Side-chain swaps in an antibody Fv designed against a Micrococcaceae antitoxin domain

The target is an antitoxin Xre/MbcA/ParS toxin-binding domain-containing protein from Micrococcaceae.

Target sequence: MEDPEPVMRQLVRIFIDDDTYCPGFQFLAGGQLEPTVVDLFHQAMELKIPHNYFTVWMITPSRELGGARPVDVLTESRAPLRRALEALGRAVGAN

Starting heavy (HC) and light (LC) variable domains, each numbered sequentially: VH: QVQLVQSGAEVKKPGSSVKVSCKASGGALFLYAISWVRQAPGQGLEWMGGIFLLNGFTNYAQKFQGRVTITADESTSTAYMELSSLRSEDTAVYYCARLHLLSYEFDFWGQGTLVTVSS VL: DIQMTQSPSSLSASVGDRVTITCRASQSVGNGLNWYQQKPGKAPKLLIYASSKLRSGVPSRFSGSGSGTDFTLTISSLQPEDFATYYCQQNKQNPGTFGQGTKVEIK

Co-folded model of the target and the binder:
């Protein structure tokens, strides 16, 4: 196991009501981080999108994805995912 | 403490429309969706549709597509369900329920709104 | 749509009885299965989510099990307040469909 601090910065964690969640969509079988999610999360941080907005976005159907959830199209082209995430960044007002 | 409070009972004529409100308080609403589920007398629960509060995306059950419109007003934390072209078969209790987006379950429900359609 | 079928449609039981209700999905829903309790004139109440996870505040006599297509709700020792109708609901596919309900009545 390498230095856990960089891995922890890549790890999505959220609080909803009184519960803490570490979303499963970020893991591959075997426990490694899903590289598309890591890339999208990095983009979300650049756009100043909070962790909980990113997490909910990942599991919310969107018009930019033709009604699909980002989590369900991770193996497809990243360009539509990146465009949808930019739209979220503009809606959240991340400057 | 999360609370969903719905508008009061309504009596409607066939062919008219009804709009039921659901005011939510407590919790961070953008993390959830609001769904509408109805229950005709003596019948089971029937999902009608819902709205995701993050982005306003709506989904409708095929049975209600074209007759139901679900909206939300974030400034008042209120969701609305409008059902048009009412028939006697639409007589039911209409519930709003908060959908927990991680486990996809309805963790809080409104008290229900009885809509009676009669001539 | 994924069709959910509950069994039995109704049952009669006495306080203290062990009650088992089943729910079958027309296709796999993984562990995406919830259970609700509804009393007459009241909104449904979530009991169990993710097939087997007990909602906070729900008595430990309730338990859920199963995955894929076959699921079970068990009440280990029926109490007077447990006489109600119980619904399963799948959450794998939109729309999230409900079973037809199981009415648990006093014997």
């Amino acid at each position: 196991m390498e230095d856990p601090e960089p891995v922890m910065r890549q790890l999505v964690r959220i609080f909803i009501d009184d519960d803490t969640y570490c979303p499963g969509f970020q893991f591959l079988a075997g426990g490694q981080l899903e590289p598309t999610v890591v890339d999208l999360f990095h983009q979300a941080m650049e756009l100043k999108i909070p962790h909980n907005y990113f997490t909910v976005w990942m599991i919310t159907p969107s018009r930019e994805l033709g009604g699909a959830r980002p989590v369900d199209v991770l193996t497809e082209s990243r360009a539509p995912l990146r465009r949808a995430l930019e739209a979220l960044g503009r809606a959240v007002g991340a400057n | 403490q999360v609370q969903l409070v719905q508008s009061g009972a309504e009596v409607k004529k066939p062919g008219s429309s009804v709009k039921v409100s659901c005011k939510a308080s407590g919790g961070a609403l953008f993390l959830y969706a609001i769904s509408w589920v109805r229950q005709a007398p003596g019948q089971g629960l029937e999902w009608m549709g819902g709205i995701f509060l993050l982005n306003g995306f709506t989904n409708y059950a095929q049975k209600f597509q074209g007759r139901v419109t679900i909206t939300a007003d974030e400034s008042t934390s209120t969701a609305y369900m409008e059902l048009s072209s009412l028939r006697s078969e639409d007589t039911a209790v209409y519930y709003c329920a908060r959908l927990h987006l991680l486990s996809y379950e309805f963790d809080f429900w409104g008290q229900g709104t009885l809509v009676t359609v009669s001539s | 749509d994924i069709q959910m079928t509950q069994s039995p449609s109704s049952l009669s039981a006495s306080v203290g009885d062990r009650v088992t209700i089943t729910c079958r999905a027309s296709q796999s829903v993984g562990n995406g299965l919830n259970w609700y309790q509804q009393k007459p004139g009241k909104a449904p109440k979530l009991l169990i989510y993710a097939s087997s996870k007990l909602r906070s505040g729900v008595p430990s006599r309730f338990s859920g099990s199963g995955s894929g297509t076959d699921f079970t709700l068990t009440i280990s020792s029926l109490q007077p307040e447990d006489f109600a109708t119980y619904y399963c609901q799948q959450n794998k596919q939109n729309p999230g469909t409900f079973g037809q309900g199981t009415k648990v009545e006093i014997k």

All structures and outcomes here are computed predictions, not measurements.

Step 1. HC F30→I, L54→R and R98→L enter together. HC F30 rests on target N52 and Y53, HC L54 on target Y53, V56, W57 and L88, and HC R98 has no lasting contact. Predicted binding stays put, and the parent sequence is kept. The pose shifts: HC I30 meets target Y53 and L88, HC R54 forms a backbone hydrogen bond to target R63 and a salt bridge with E64, and HC L98 remains unengaged. The new polar contacts may offset lost hydrophobic packing.

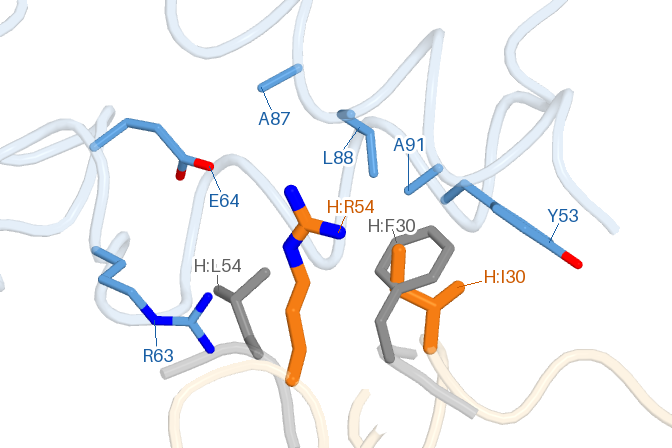
HC L54→R and F30→I near target Y53, R63, E64 and L88, with the old binder overlaid on the new pose, old side chains in gray, new ones in orange and target residues in blue. Here and below, any dashes link polar atoms that lie close in one sampled model; the discussion ignores those that don't recur across predictions.

Step 2. HC F57→K replaces a CDR-H2 ring that lies against target loop residues P61, S62, R63 and G67. Against the parent sequence, predicted binding is far weaker, and the swap is dropped. The variant cannot be placed reliably on the target. Lysine probably lacks the flat face this loop favors, and its charge may clash with target R63.

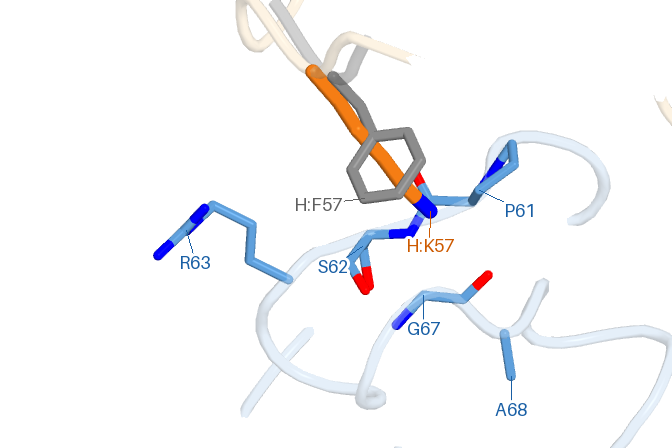
HC F57→K, overlaid on the parent pose, with target P61, S62, R63 and G67.

Step 3. HC F57→G removes the same side chain from the target loop altogether. With this swap, the complex is expected to be much less stable, so the parent sequence stands. Again no dependable pose emerges. Since glycine adds no charge, loss of the ring is the simplest explanation for both results.

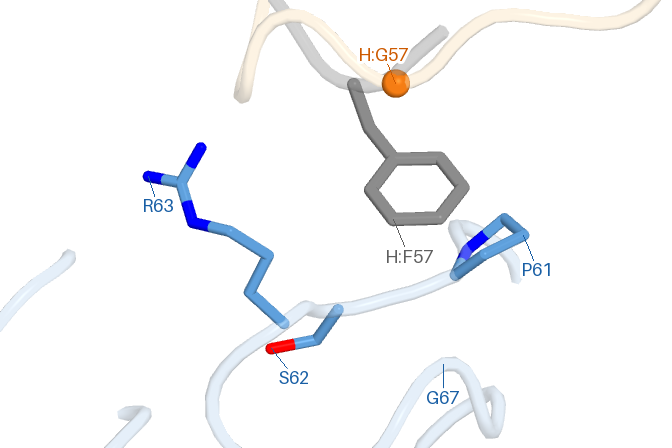
HC F57→G with target P61, S62, R63 and G67.

Step 4. HC N55→L replaces a CDR-H2 amide that hydrogen-bonds to the backbone of target P61. Predicted binding falls sharply, and the swap is discarded. The binding arrangement becomes uncertain. Leucine is similar in size but cannot donate a side-chain hydrogen bond, which suggests that this bond helps seat the loop.

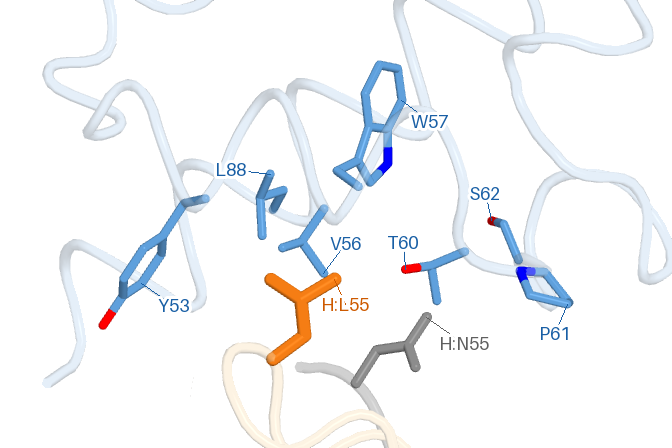
HC N55→L with target W57, T60, P61 and S62.

Step 5. HC A28→N changes a CDR-H1 residue with no persistent target contact. Relative to the parent sequence, modelled binding is stronger, and the variant becomes the new parent. HC N28 hydrogen-bonds to target Y53. HC L31 now also packs against that tyrosine, and HC Y104 gains a hydrogen bond to target R69. The longer, polar side chain plausibly helps by reaching a partner that alanine cannot.

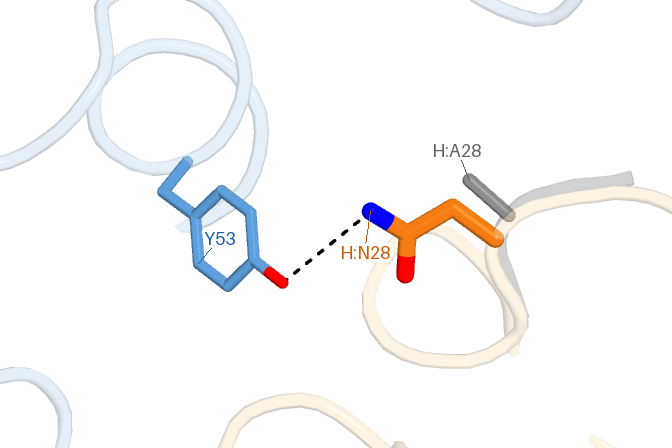
HC A28→N with target Y53.

Step 6. HC F30→S, L31→E and F52→I are combined. HC F30 touches target Y53, HC L31 covers target I16, N52, Y53 and V56, and HC F52 sits on target T60 and P61. With all three, the complex is predicted to be far less stable, and none is kept. No trustworthy pose is found. Losing two rings and placing a carboxylate on a largely nonpolar patch could each be costly, but their effects cannot be separated.

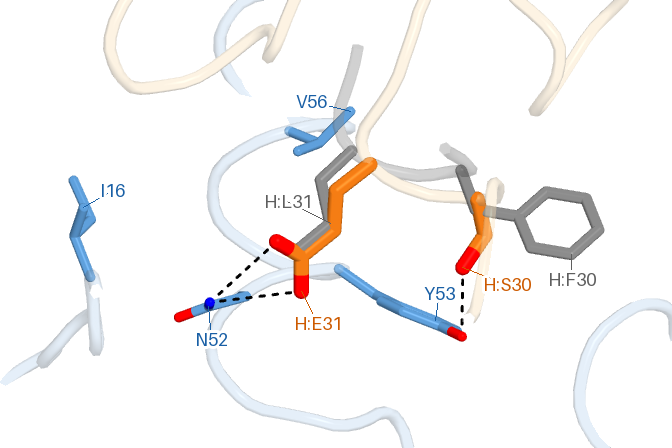
HC L31→E and F30→S with target I16, N52, Y53 and V56.

Step 7. HC F57→Y adds a hydroxyl to the ring facing target P61, S62, R63 and G67. Predicted binding holds level, and the parent sequence is retained. Tyrosine keeps the same partners, although HC L31 loses touch with target I16. Set beside lysine and glycine, this suggests that the ring matters and the hydroxyl is merely tolerated.

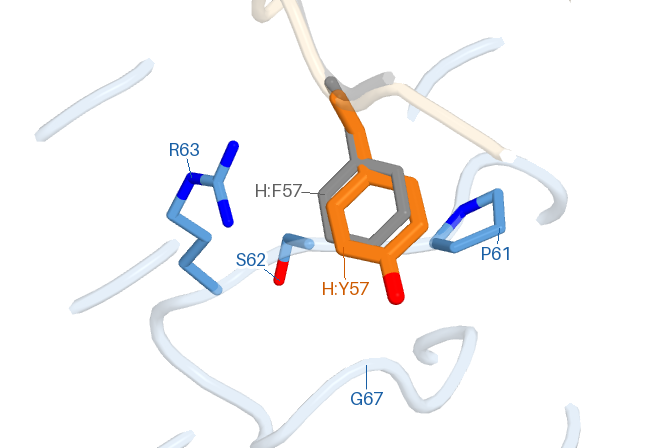
HC F57→Y with target P61, S62, R63 and G67.

Step 8. HC L54→I, F57→Y and E105→R enter together. HC L54 contacts target Y53, V56, W57 and L88, HC F57 lines the target loop at P61, and HC E105 in CDR-H3 has no regular partner. Compared with the parent sequence, predicted binding is stronger, and all three carry forward. HC I54 trades target Y53 for T60, HC Y57 keeps its loop contacts, and HC R105 forms a salt bridge with target D17. HC F30 extends onto target L88, A91 and V92, while HC N28 loses its hydrogen bond and HC L31 leaves target I16 and V56. Tyrosine alone made little difference, so the gain probably reflects repacking, the charge pair or both.

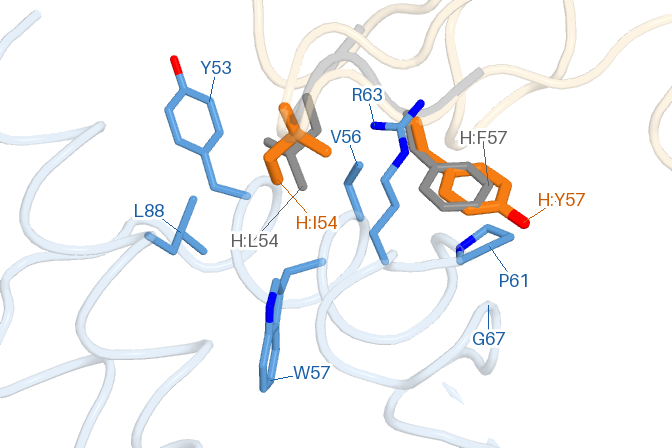
HC L54→I and F57→Y with target V56, W57, P61, R63 and L88.

Step 9. HC L101→N and R105→Q are joined by LC Y49→F. HC L101 packs against target V56, HC R105 pairs with target D17, and framework residue LC Y49 only grazes that aspartate. With these swaps, the modelled complex is much less stable, and the parent sequence stays. HC N101 still meets target V56, but HC Q105 and LC F49 merely brush target D17, and HC L102 leaves target T55. The HC N28 hydrogen bond returns without rescuing the variant. The lost salt bridge and a polar amide against valine are both plausible causes, though neither is isolated.

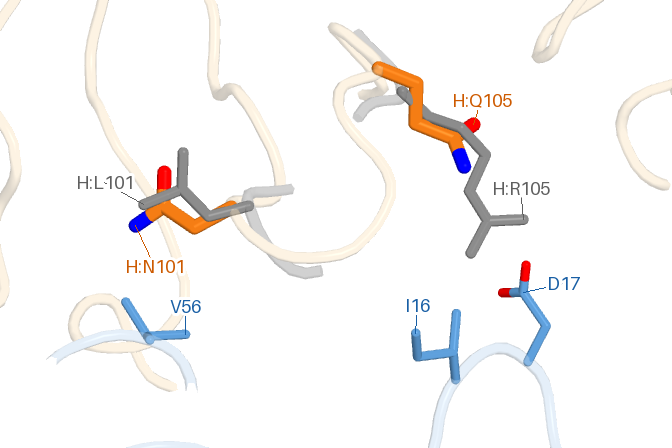
HC L101→N and R105→Q with target I16, D17 and V56.

Step 10. HC H100→F changes a CDR-H3 residue that does not consistently reach the target. Computed binding is essentially unchanged, and the swap is not adopted. HC F100 only skims target I16, probably too lightly to add useful packing.

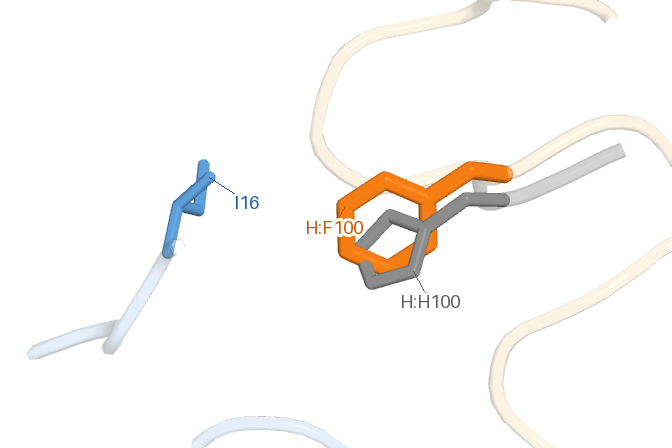
HC H100→F with target I16.

Step 11. HC L31→M alters a side chain now resting on target N52 and Y53. The variant and the parent sequence are about equivalent in predicted binding, so leucine remains. HC M31 keeps both partners and also reaches target V56. One flexible nonpolar side chain appears to serve about as well as the other.

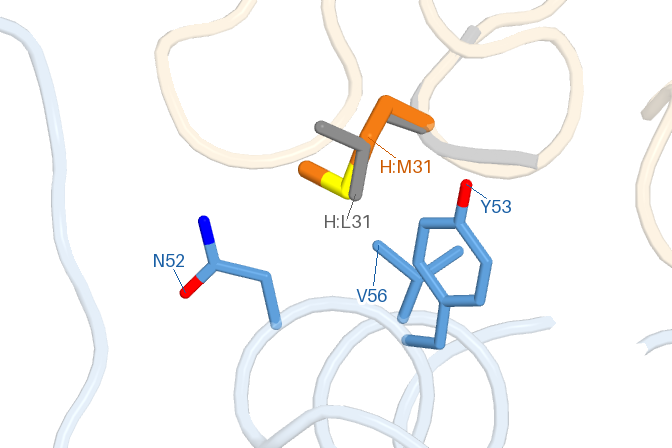
HC L31→M with target N52, Y53 and V56.

Step 12. HC G56→K replaces a CDR-H2 glycine whose backbone hydrogen-bonds to target R63. With lysine here, the complex is expected to be about as stable as before, and the parent sequence is kept. HC K56 holds no lasting contact, while LC Y49 gains a hydrogen bond to target D17. The glycine's bond may be dispensable, or the new one may compensate.

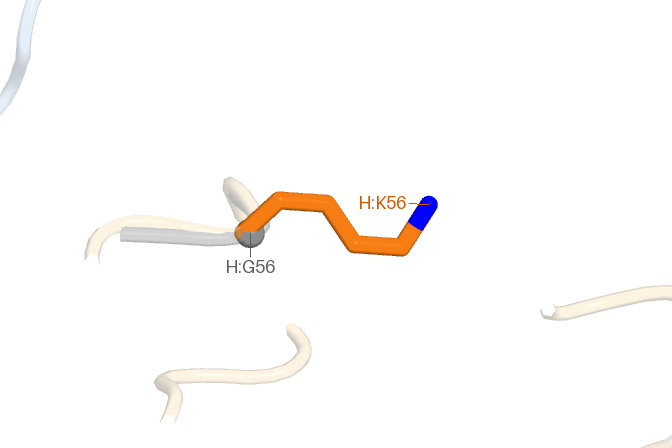
HC G56→K, with no target residue close enough to be drawn.

Step 13. HC N55→D turns the amide bonded to the target P61 backbone into a carboxylate. Predicted binding drops steeply, and the swap is set aside. HC D55 bonds to the backbone of target R63 instead, and HC Y57 loses target S62. Aspartate has the same shape but cannot donate to a backbone carbonyl, and its alternative bond seems a poor substitute.

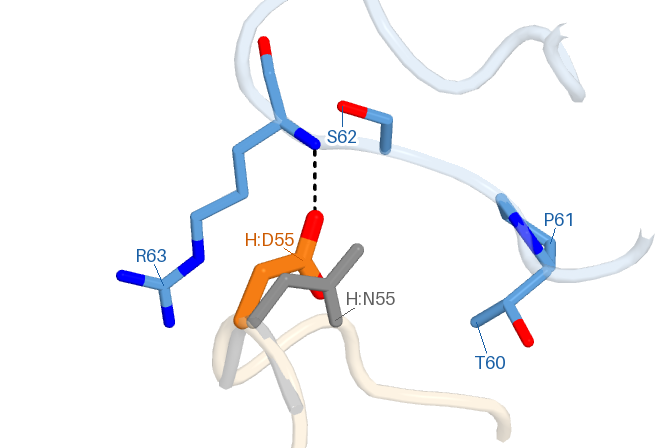
HC N55→D with target T60, P61, S62 and R63.

Step 14. HC N55→R puts a long, positive side chain at the same contact with target P61. Against the parent sequence, modelled binding is far weaker, so asparagine stays. The pose is unresolved. Arginine can donate hydrogen bonds, so the three substitutions together suggest that the site needs a donor that is also compact and neutral.

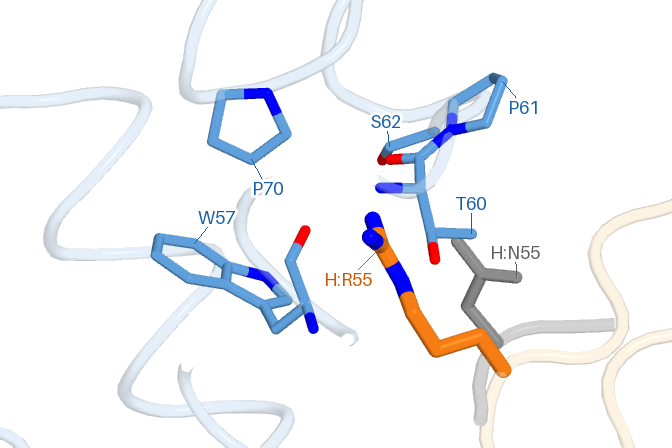
HC N55→R, overlaid on the parent pose, with target W57, T60, P61 and S62.

Step 15. HC F106→T shrinks a CDR-H3 residue with no sustained target contact. With this swap, the complex is predicted to be more stable, and the variant becomes the parent sequence. HC T106 does not engage the target either, so the contacts do not explain the gain. An indirect effect on loop shape is possible.

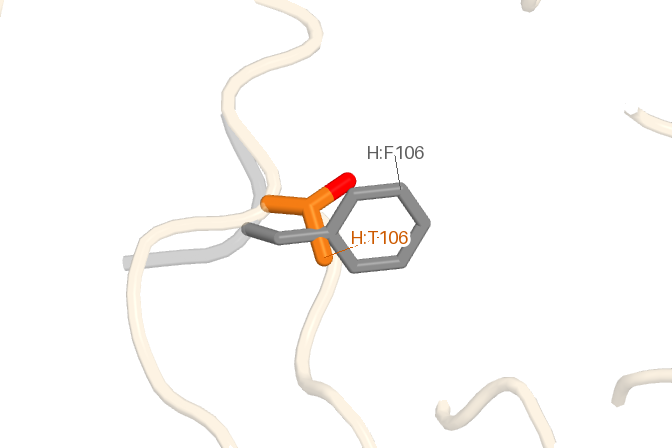
HC F106→T, with no target residue near enough to be shown.

The best design carries HC A28→N, L54→I, F57→Y, E105→R and F106→T. Its interface is modelled with confidence, and its predicted binding is far stronger than that of the starting design.

Final sequence: VH: QVQLVQSGAEVKKPGSSVKVSCKASGGNLFLYAISWVRQAPGQGLEWMGGIFLINGYTNYAQKFQGRVTITADESTSTAYMELSSLRSEDTAVYYCARLHLLSYRTDFWGQGTLVTVSS VL: DIQMTQSPSSLSASVGDRVTITCRASQSVGNGLNWYQQKPGKAPKLLIYASSKLRSGVPSRFSGSGSGTDFTLTISSLQPEDFATYYCQQNKQNPGTFGQGTKVEIK

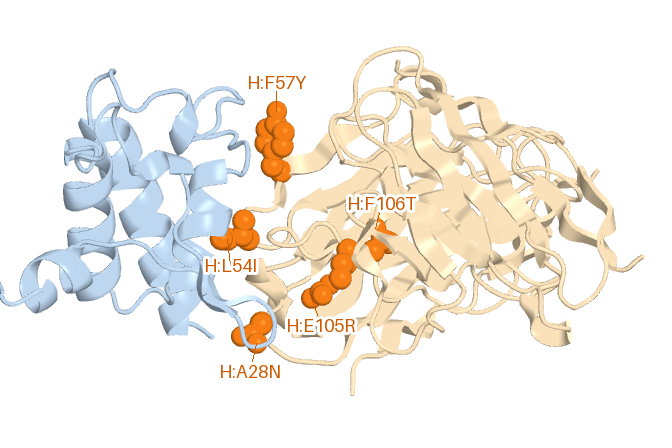
The whole final complex, with the target in pale blue, the binder in pale orange and the side chains that differ from the start as orange spheres.

For this target, the predictions favor a mostly hydrophobic heavy-chain surface with well-placed polar contacts. The clearest preferences lie at the target loop around P61: asparagine at HC 55 to bond to the backbone, and phenylalanine or tyrosine at HC 57, with HC F52 packing alongside. The target helices are covered by nonpolar side chains, with HC F30 on target Y53, L88, A91 and V92, HC I54 on target V56, W57 and L88, and leucine or methionine at HC 31. HC L101 and L102 meet target V56, and the latter also reaches target strand residues I14 and I16.

At the edges, HC R105 pairs with target D17, though its contribution is never tested alone, and framework HC E74 hydrogen-bonds to target N95. Asparagine at HC 28 and threonine at HC 106 are favored, although neither holds a steady contact in the final model. The predictions argue against removing the ring at HC 57 or replacing HC N55 and, less certainly, against making HC 30, 31 or 101 polar, shrinking HC F52 or neutralizing HC R105.